# Fitting a nanobody to an acidic helix of dihydroneopterin aldolase

The starting design was a nanobody modelled against a glutamate-rich helix of dihydroneopterin aldolase from *Streptomyces coelicolor*. All structures and binding effects here were computed rather than measured, and they may be mistaken.

Target: MDRVALRGLKARGHHGVFPKEREDGQTFLVDIVLGLDTRPAAADDDLAKTVHYGIVAEEVVAVVEGEPVNLVETLAERIAQVCLKHEGVEEVEVCVHKPDAPITVPFDDVTVTIIRSRV

Starting binder: QVQLQESGGGLVQPGGSLRLSCAASGFDIGIGPTSWVRQAPGEGREWVSSITSLPSRTFYAKSVKGRFTIARDNVKNTLYLLMDSLKSDDTAVYYCAKRDNRGGDFDRSWGQGTQVTVSS

Numbering runs sequentially along each chain, without an antibody scheme. The binder's CDR2 loop lay along the helix, meeting target Ile55, Glu58, Glu59, Ala62 and Val63, while CDR1 also touched Glu58. CDR3 reached target Glu65 and Lys10, and the binder's framework residues Trp47 and Lys62 held the loop just beyond the helix. All mutations were in the binder.

## The loops around the helix

Trial 1 combined G32N and T52Y. Binder Gly32 had grazed target Glu58, and Thr52 had rested against Glu58 and Glu59. The pair was computed to be strongly unfavorable, with no reliable placement on the target. Larger side chains may have crowded the helix.

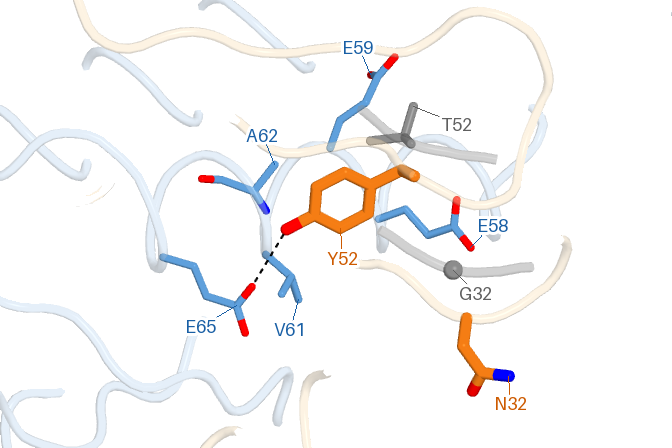
T52Y and G32N beside target Glu58, Glu59, Val61, Ala62 and Glu65, with old side chains gray, new ones orange and target residues blue. In every panel, a dashed line is a polar contact in that particular model; a bond that most other predictions lack is treated as absent in the text.

In trial 2, P33K replaced a proline lying against target Glu58, and R57Q replaced an arginine that formed a salt bridge with target Glu59 near the like-charged Lys85. This variant was predicted to bind far more weakly than the start. Its position was too uncertain to read contacts from, so the cause stayed unclear.

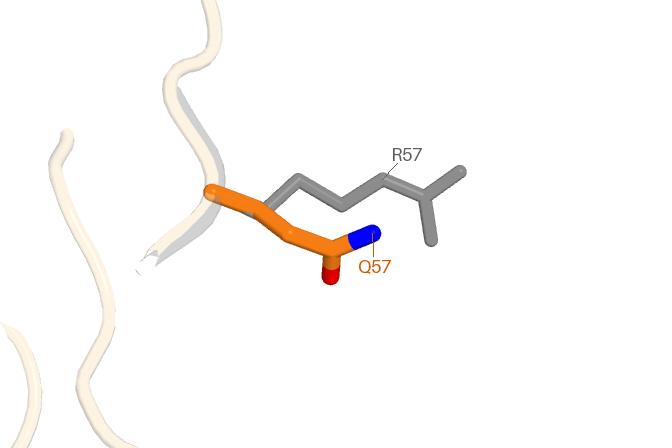
R57Q, with the old binder superimposed on the new pose.

Trial 3 brought P55G, R57I and G104K. Binder Pro55 had leaned on target Ile55, Arg57 had paired with target Glu59, and Gly104 had no regular partner. The set was computed to be very unfavorable and gave no dependable complex. Isoleucine cannot offer glutamate a polar side-chain partner, which may have contributed.

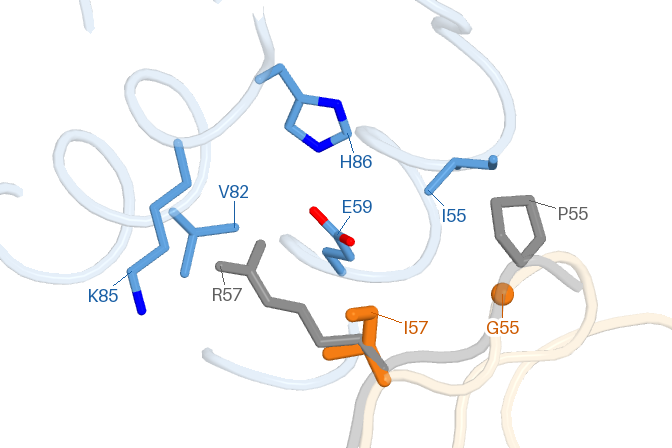
R57I and P55G with target Ile55, Glu59, Val82, Lys85 and His86.

Trial 4 paired P55Y with F106Q, changing residues that touched target Ile55 and Lys10, respectively. Much weaker binding was predicted, and no convincing pose emerged. Either added bulk in CDR2 or the loss of an aromatic surface in CDR3 could have been responsible.

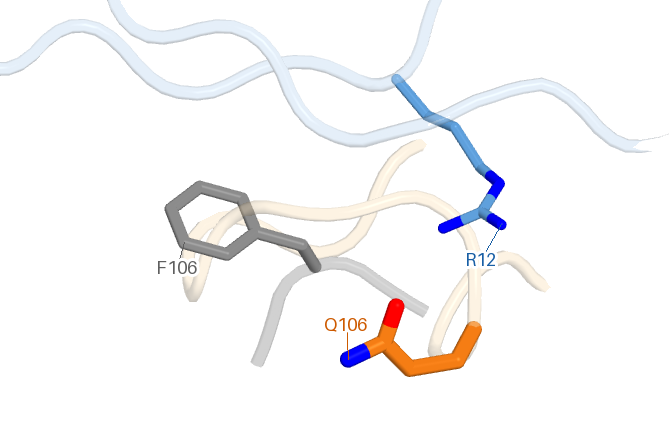
F106Q near target Arg12, with the old binder overlaid on the new pose.

## The face from Glu58 to Glu65

Trial 5 introduced P33I, L54I and R108H. Binder Pro33 had sat against target Glu58, while Leu54 and Arg108 only brushed target Ile55 and Glu65. The design was predicted to bind far more tightly and became the running best.

Binder Ile33 kept the Glu58 contact and also reached target Val61, His108 formed a hydrogen bond with target Glu65, and Ile54 had no stable contact. Covering a nonpolar valine with a branched hydrocarbon side chain was a plausible source of the gain, although the three mutations were never separated.

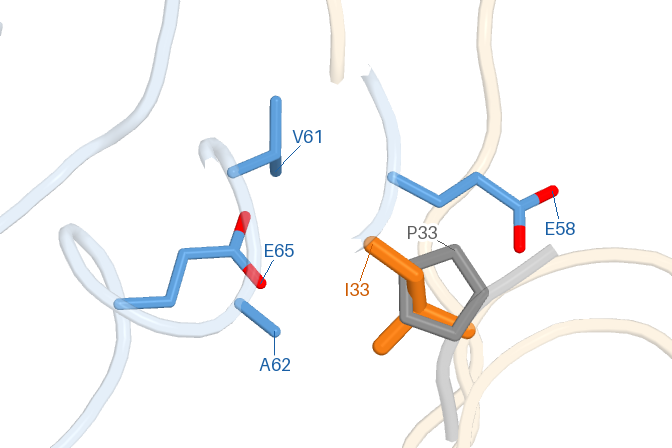
P33I with target Glu58, Val61, Ala62 and Glu65.

Trial 6 removed two negative charges through D28A and D100N, at positions with no consistent target contact. Predicted binding was essentially unchanged, and the running best stood. Neither new residue engaged the target. Binder Phe59 picked up target Val82 while His108 lost its hydrogen bond, suggesting that this bond was dispensable or its loss was offset.

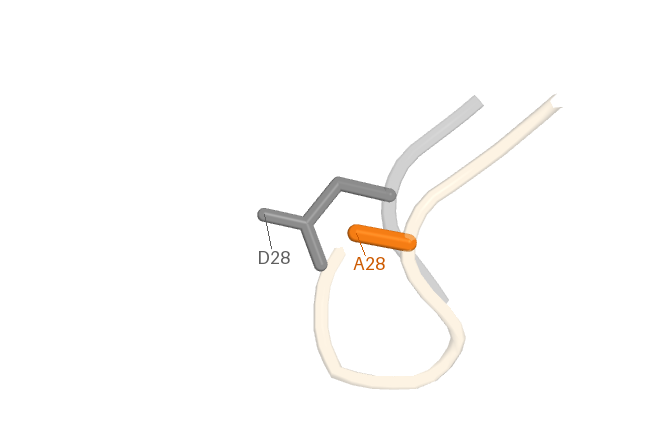
D28A, with no target residue near enough to draw.

Trial 7 tried I33Y, S53K and H108K. Binder Ile33 had covered target Glu58 and Val61, Ser53 had made backbone and side-chain hydrogen bonds to Glu58, and His108 had bonded to target Glu65. The combination was computed to be highly unfavorable, leaving no trustworthy pose. Lysines might seem suited to an acidic helix, but charge probably could not make up for a disrupted close fit.

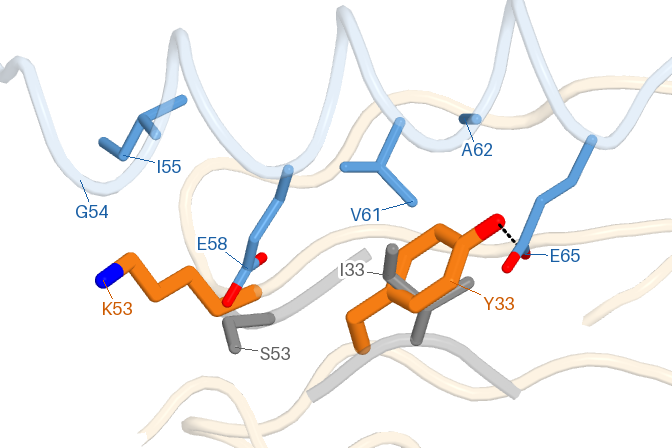
I33Y and S53K with target Gly54, Ile55, Glu58, Val61, Ala62 and Glu65.

In trial 8, P55G removed the ring resting on target Ile55, and D105E lengthened a side chain with no steady partner. The computed effect was neutral, and neither mutation was kept. Neither new residue held a contact, but binder Ile54 now lay against target Ile55, perhaps standing in for the proline.

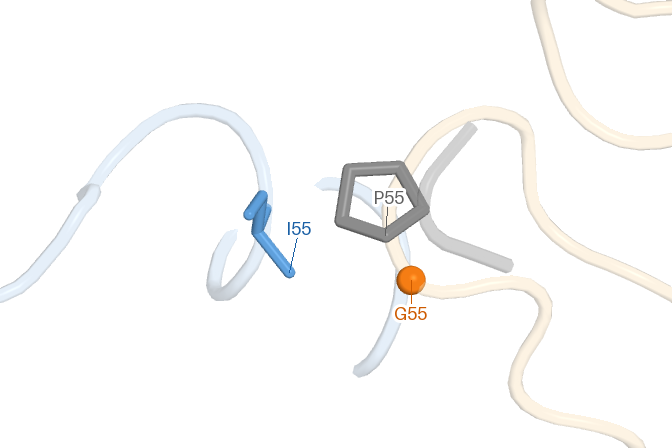
P55G beside target Ile55.

Trial 9 combined G32E and R99Y. Binder Gly32 had skimmed target Glu58. Arg99 had formed a salt bridge with target Glu65, touched Val61 and donated a hydrogen bond to the Lys10 backbone. The variant was predicted to bind far more weakly than the running best.

Binder Tyr99 preserved the latter two interactions but lost the salt bridge, and Glu32 found no partner. Elsewhere, binder Phe59 let go of target Val63, while Trp47 and His108 gained packing with target Glu65, and Arg57 with target His86. Removing a positive charge and adding a negative one near so many glutamates likely outweighed those gains.

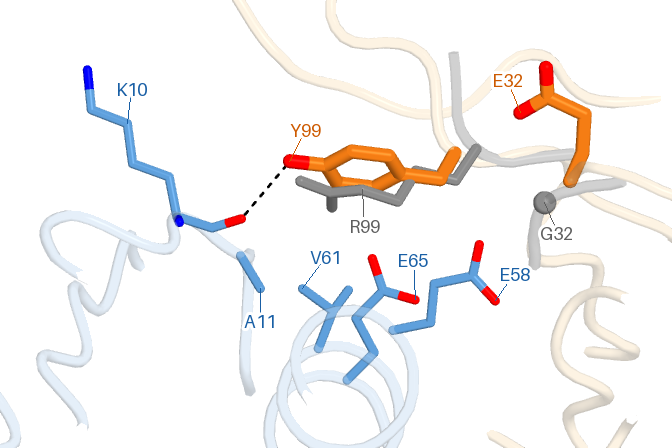
R99Y and G32E with target Lys10, Ala11, Glu58, Val61 and Glu65.

## CDR2 near Glu59, and the CDR3 flank

Trial 10 made R57S and N101V. Binder Arg57 had bridged to target Glu59 while sitting close to Lys85, and Asn101 had no lasting contact. The pair was computed to be slightly favorable and was carried forward.

Binder Ser57 touched Glu59 and formed a hydrogen bond with it, whereas Val101 remained unengaged. Serine may have kept a useful polar interaction while relieving repulsion from the target's lysine, though its effect was not isolated.

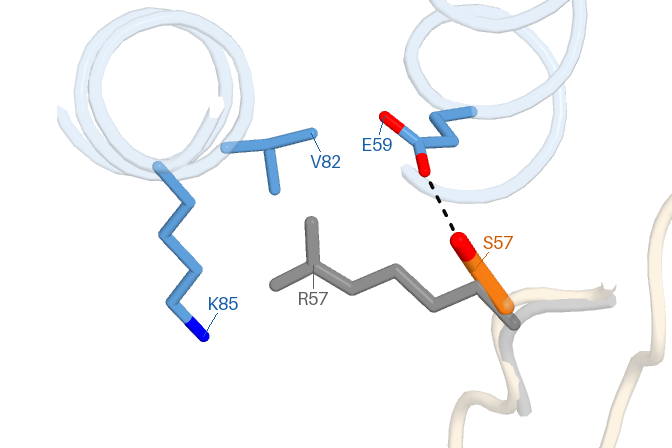
R57S with target Glu59, Val82 and Lys85.

Trial 11 brought T52K, S53R and G104A. Binder Thr52 and Ser53 had both engaged target Glu58, and Gly104 had just reached target Lys10. Predicted binding fell sharply against the new running best, and the binder could not be placed reliably. As in trial 7, long basic side chains may not have fitted where small polar ones met the helix.

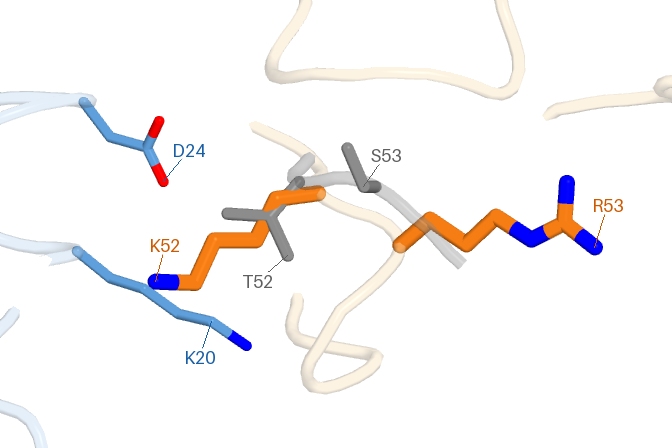
T52K and S53R with target Lys20 and Asp24, the old binder superimposed on the new pose.

Trial 12 paired F59W with R99Y. Binder Phe59 had spanned target Glu59, Ala62 and Val63, while Arg99 linked target Lys10, Val61 and Glu65. These mutations were computed to be strongly unfavorable, with no credible pose. Both variants containing Tyr99 had now fared badly, pointing toward the salt bridge, although the larger tryptophan ring could also have interfered.

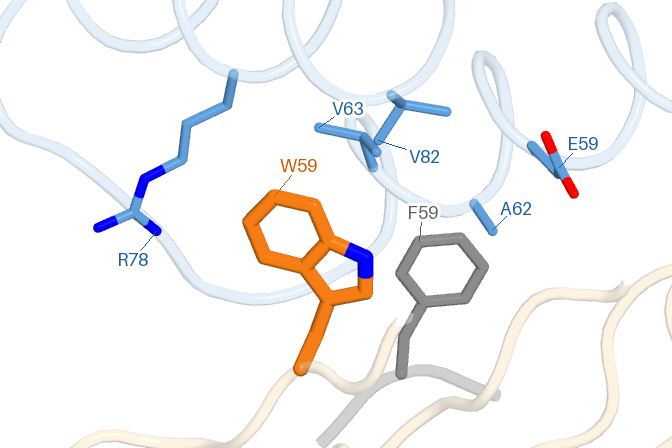
F59W with target Glu59, Ala62, Val63, Arg78 and Val82.

## The edges near Lys10 and Ile55

In trial 13, I29V shortened a residue without a stable contact, and G104R replaced the glycine grazing target Lys10. The design was predicted to bind about as tightly as the running best and was not retained. Binder Val29 stayed unengaged, and Arg104 only brushed Lys10. Binder Ile54 took over from Pro55 against target Ile55, and Arg99 lost some packing with target Glu65. Both mutated positions seemed peripheral.

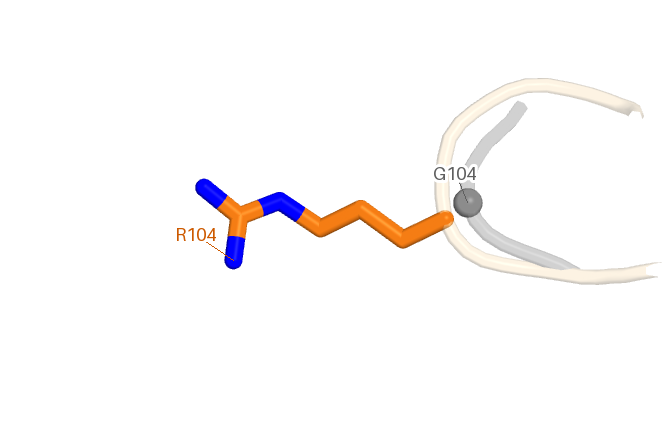
G104R, with no target residue within drawing distance.

Trial 14 combined P55G and G104R, replacing the proline against target Ile55 and the glycine near target Lys10. Slightly tighter binding was predicted, making this the running best. Both new residues touched those partners only lightly. Binder Ile54 again settled on Ile55, and Arg99 lost packing with target Glu65 but kept its salt bridge. Each mutation had appeared in a neutral pair before, and the contacts did not explain the small gain.

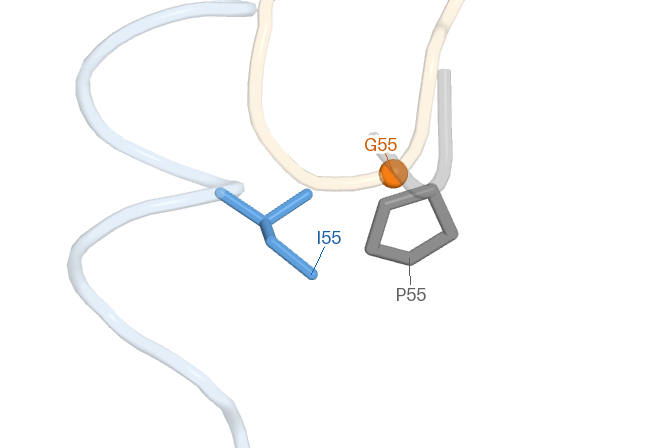
P55G next to target Ile55.

## The whole interface

The best design came from trial 14 and carried P33I, L54I, P55G, R57S, N101V, G104R and R108H. It had a confidently modelled interface and was predicted to bind far more tightly than the start.

Final binder: QVQLQESGGGLVQPGGSLRLSCAASGFDIGIGITSWVRQAPGEGREWVSSITSIGSSTFYAKSVKGRFTIARDNVKNTLYLLMDSLKSDDTAVYYCAKRDVRGRDFDHSWGQGTQVTVSS

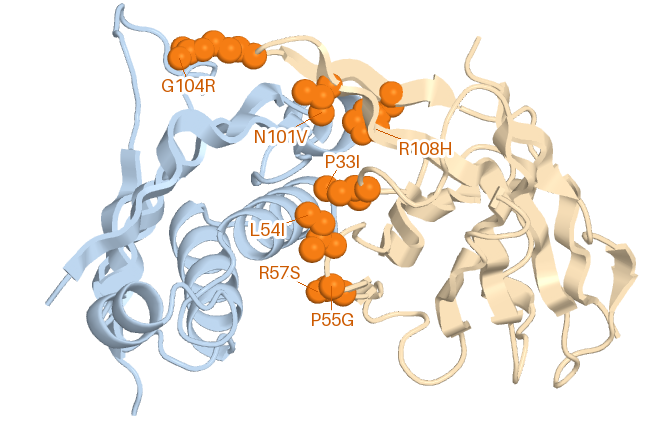
The final complex, with the target pale blue, the binder pale orange and side chains that differ from the start as orange spheres.

The predictions favored a binder that covered the helix's nonpolar patches and gave its glutamates well-placed partners. Binder Ile33 covered target Val61, Ile54 met target Ile55, and Phe59 lay over target Ala62 and Val63. Small hydroxyl-bearing residues at binder positions 52, 53 and 57 suited target Glu58 and Glu59, while Arg99 supplied a positive charge for target Glu65, with His108 in a seemingly lesser role. At the margins, binder Phe106 covered target Lys10 through Arg12, and the never-mutated Trp47 and Lys62 held the target's loop at Glu67.

The predictions disfavored combinations that put bulky or long basic residues at binder positions 33, 52 or 53, enlarged Gly32, or gave up Arg99. Because mutations came in groups, these were patterns rather than single-residue rules, but they suggested preserving a close fit to the helix before adding positive charge.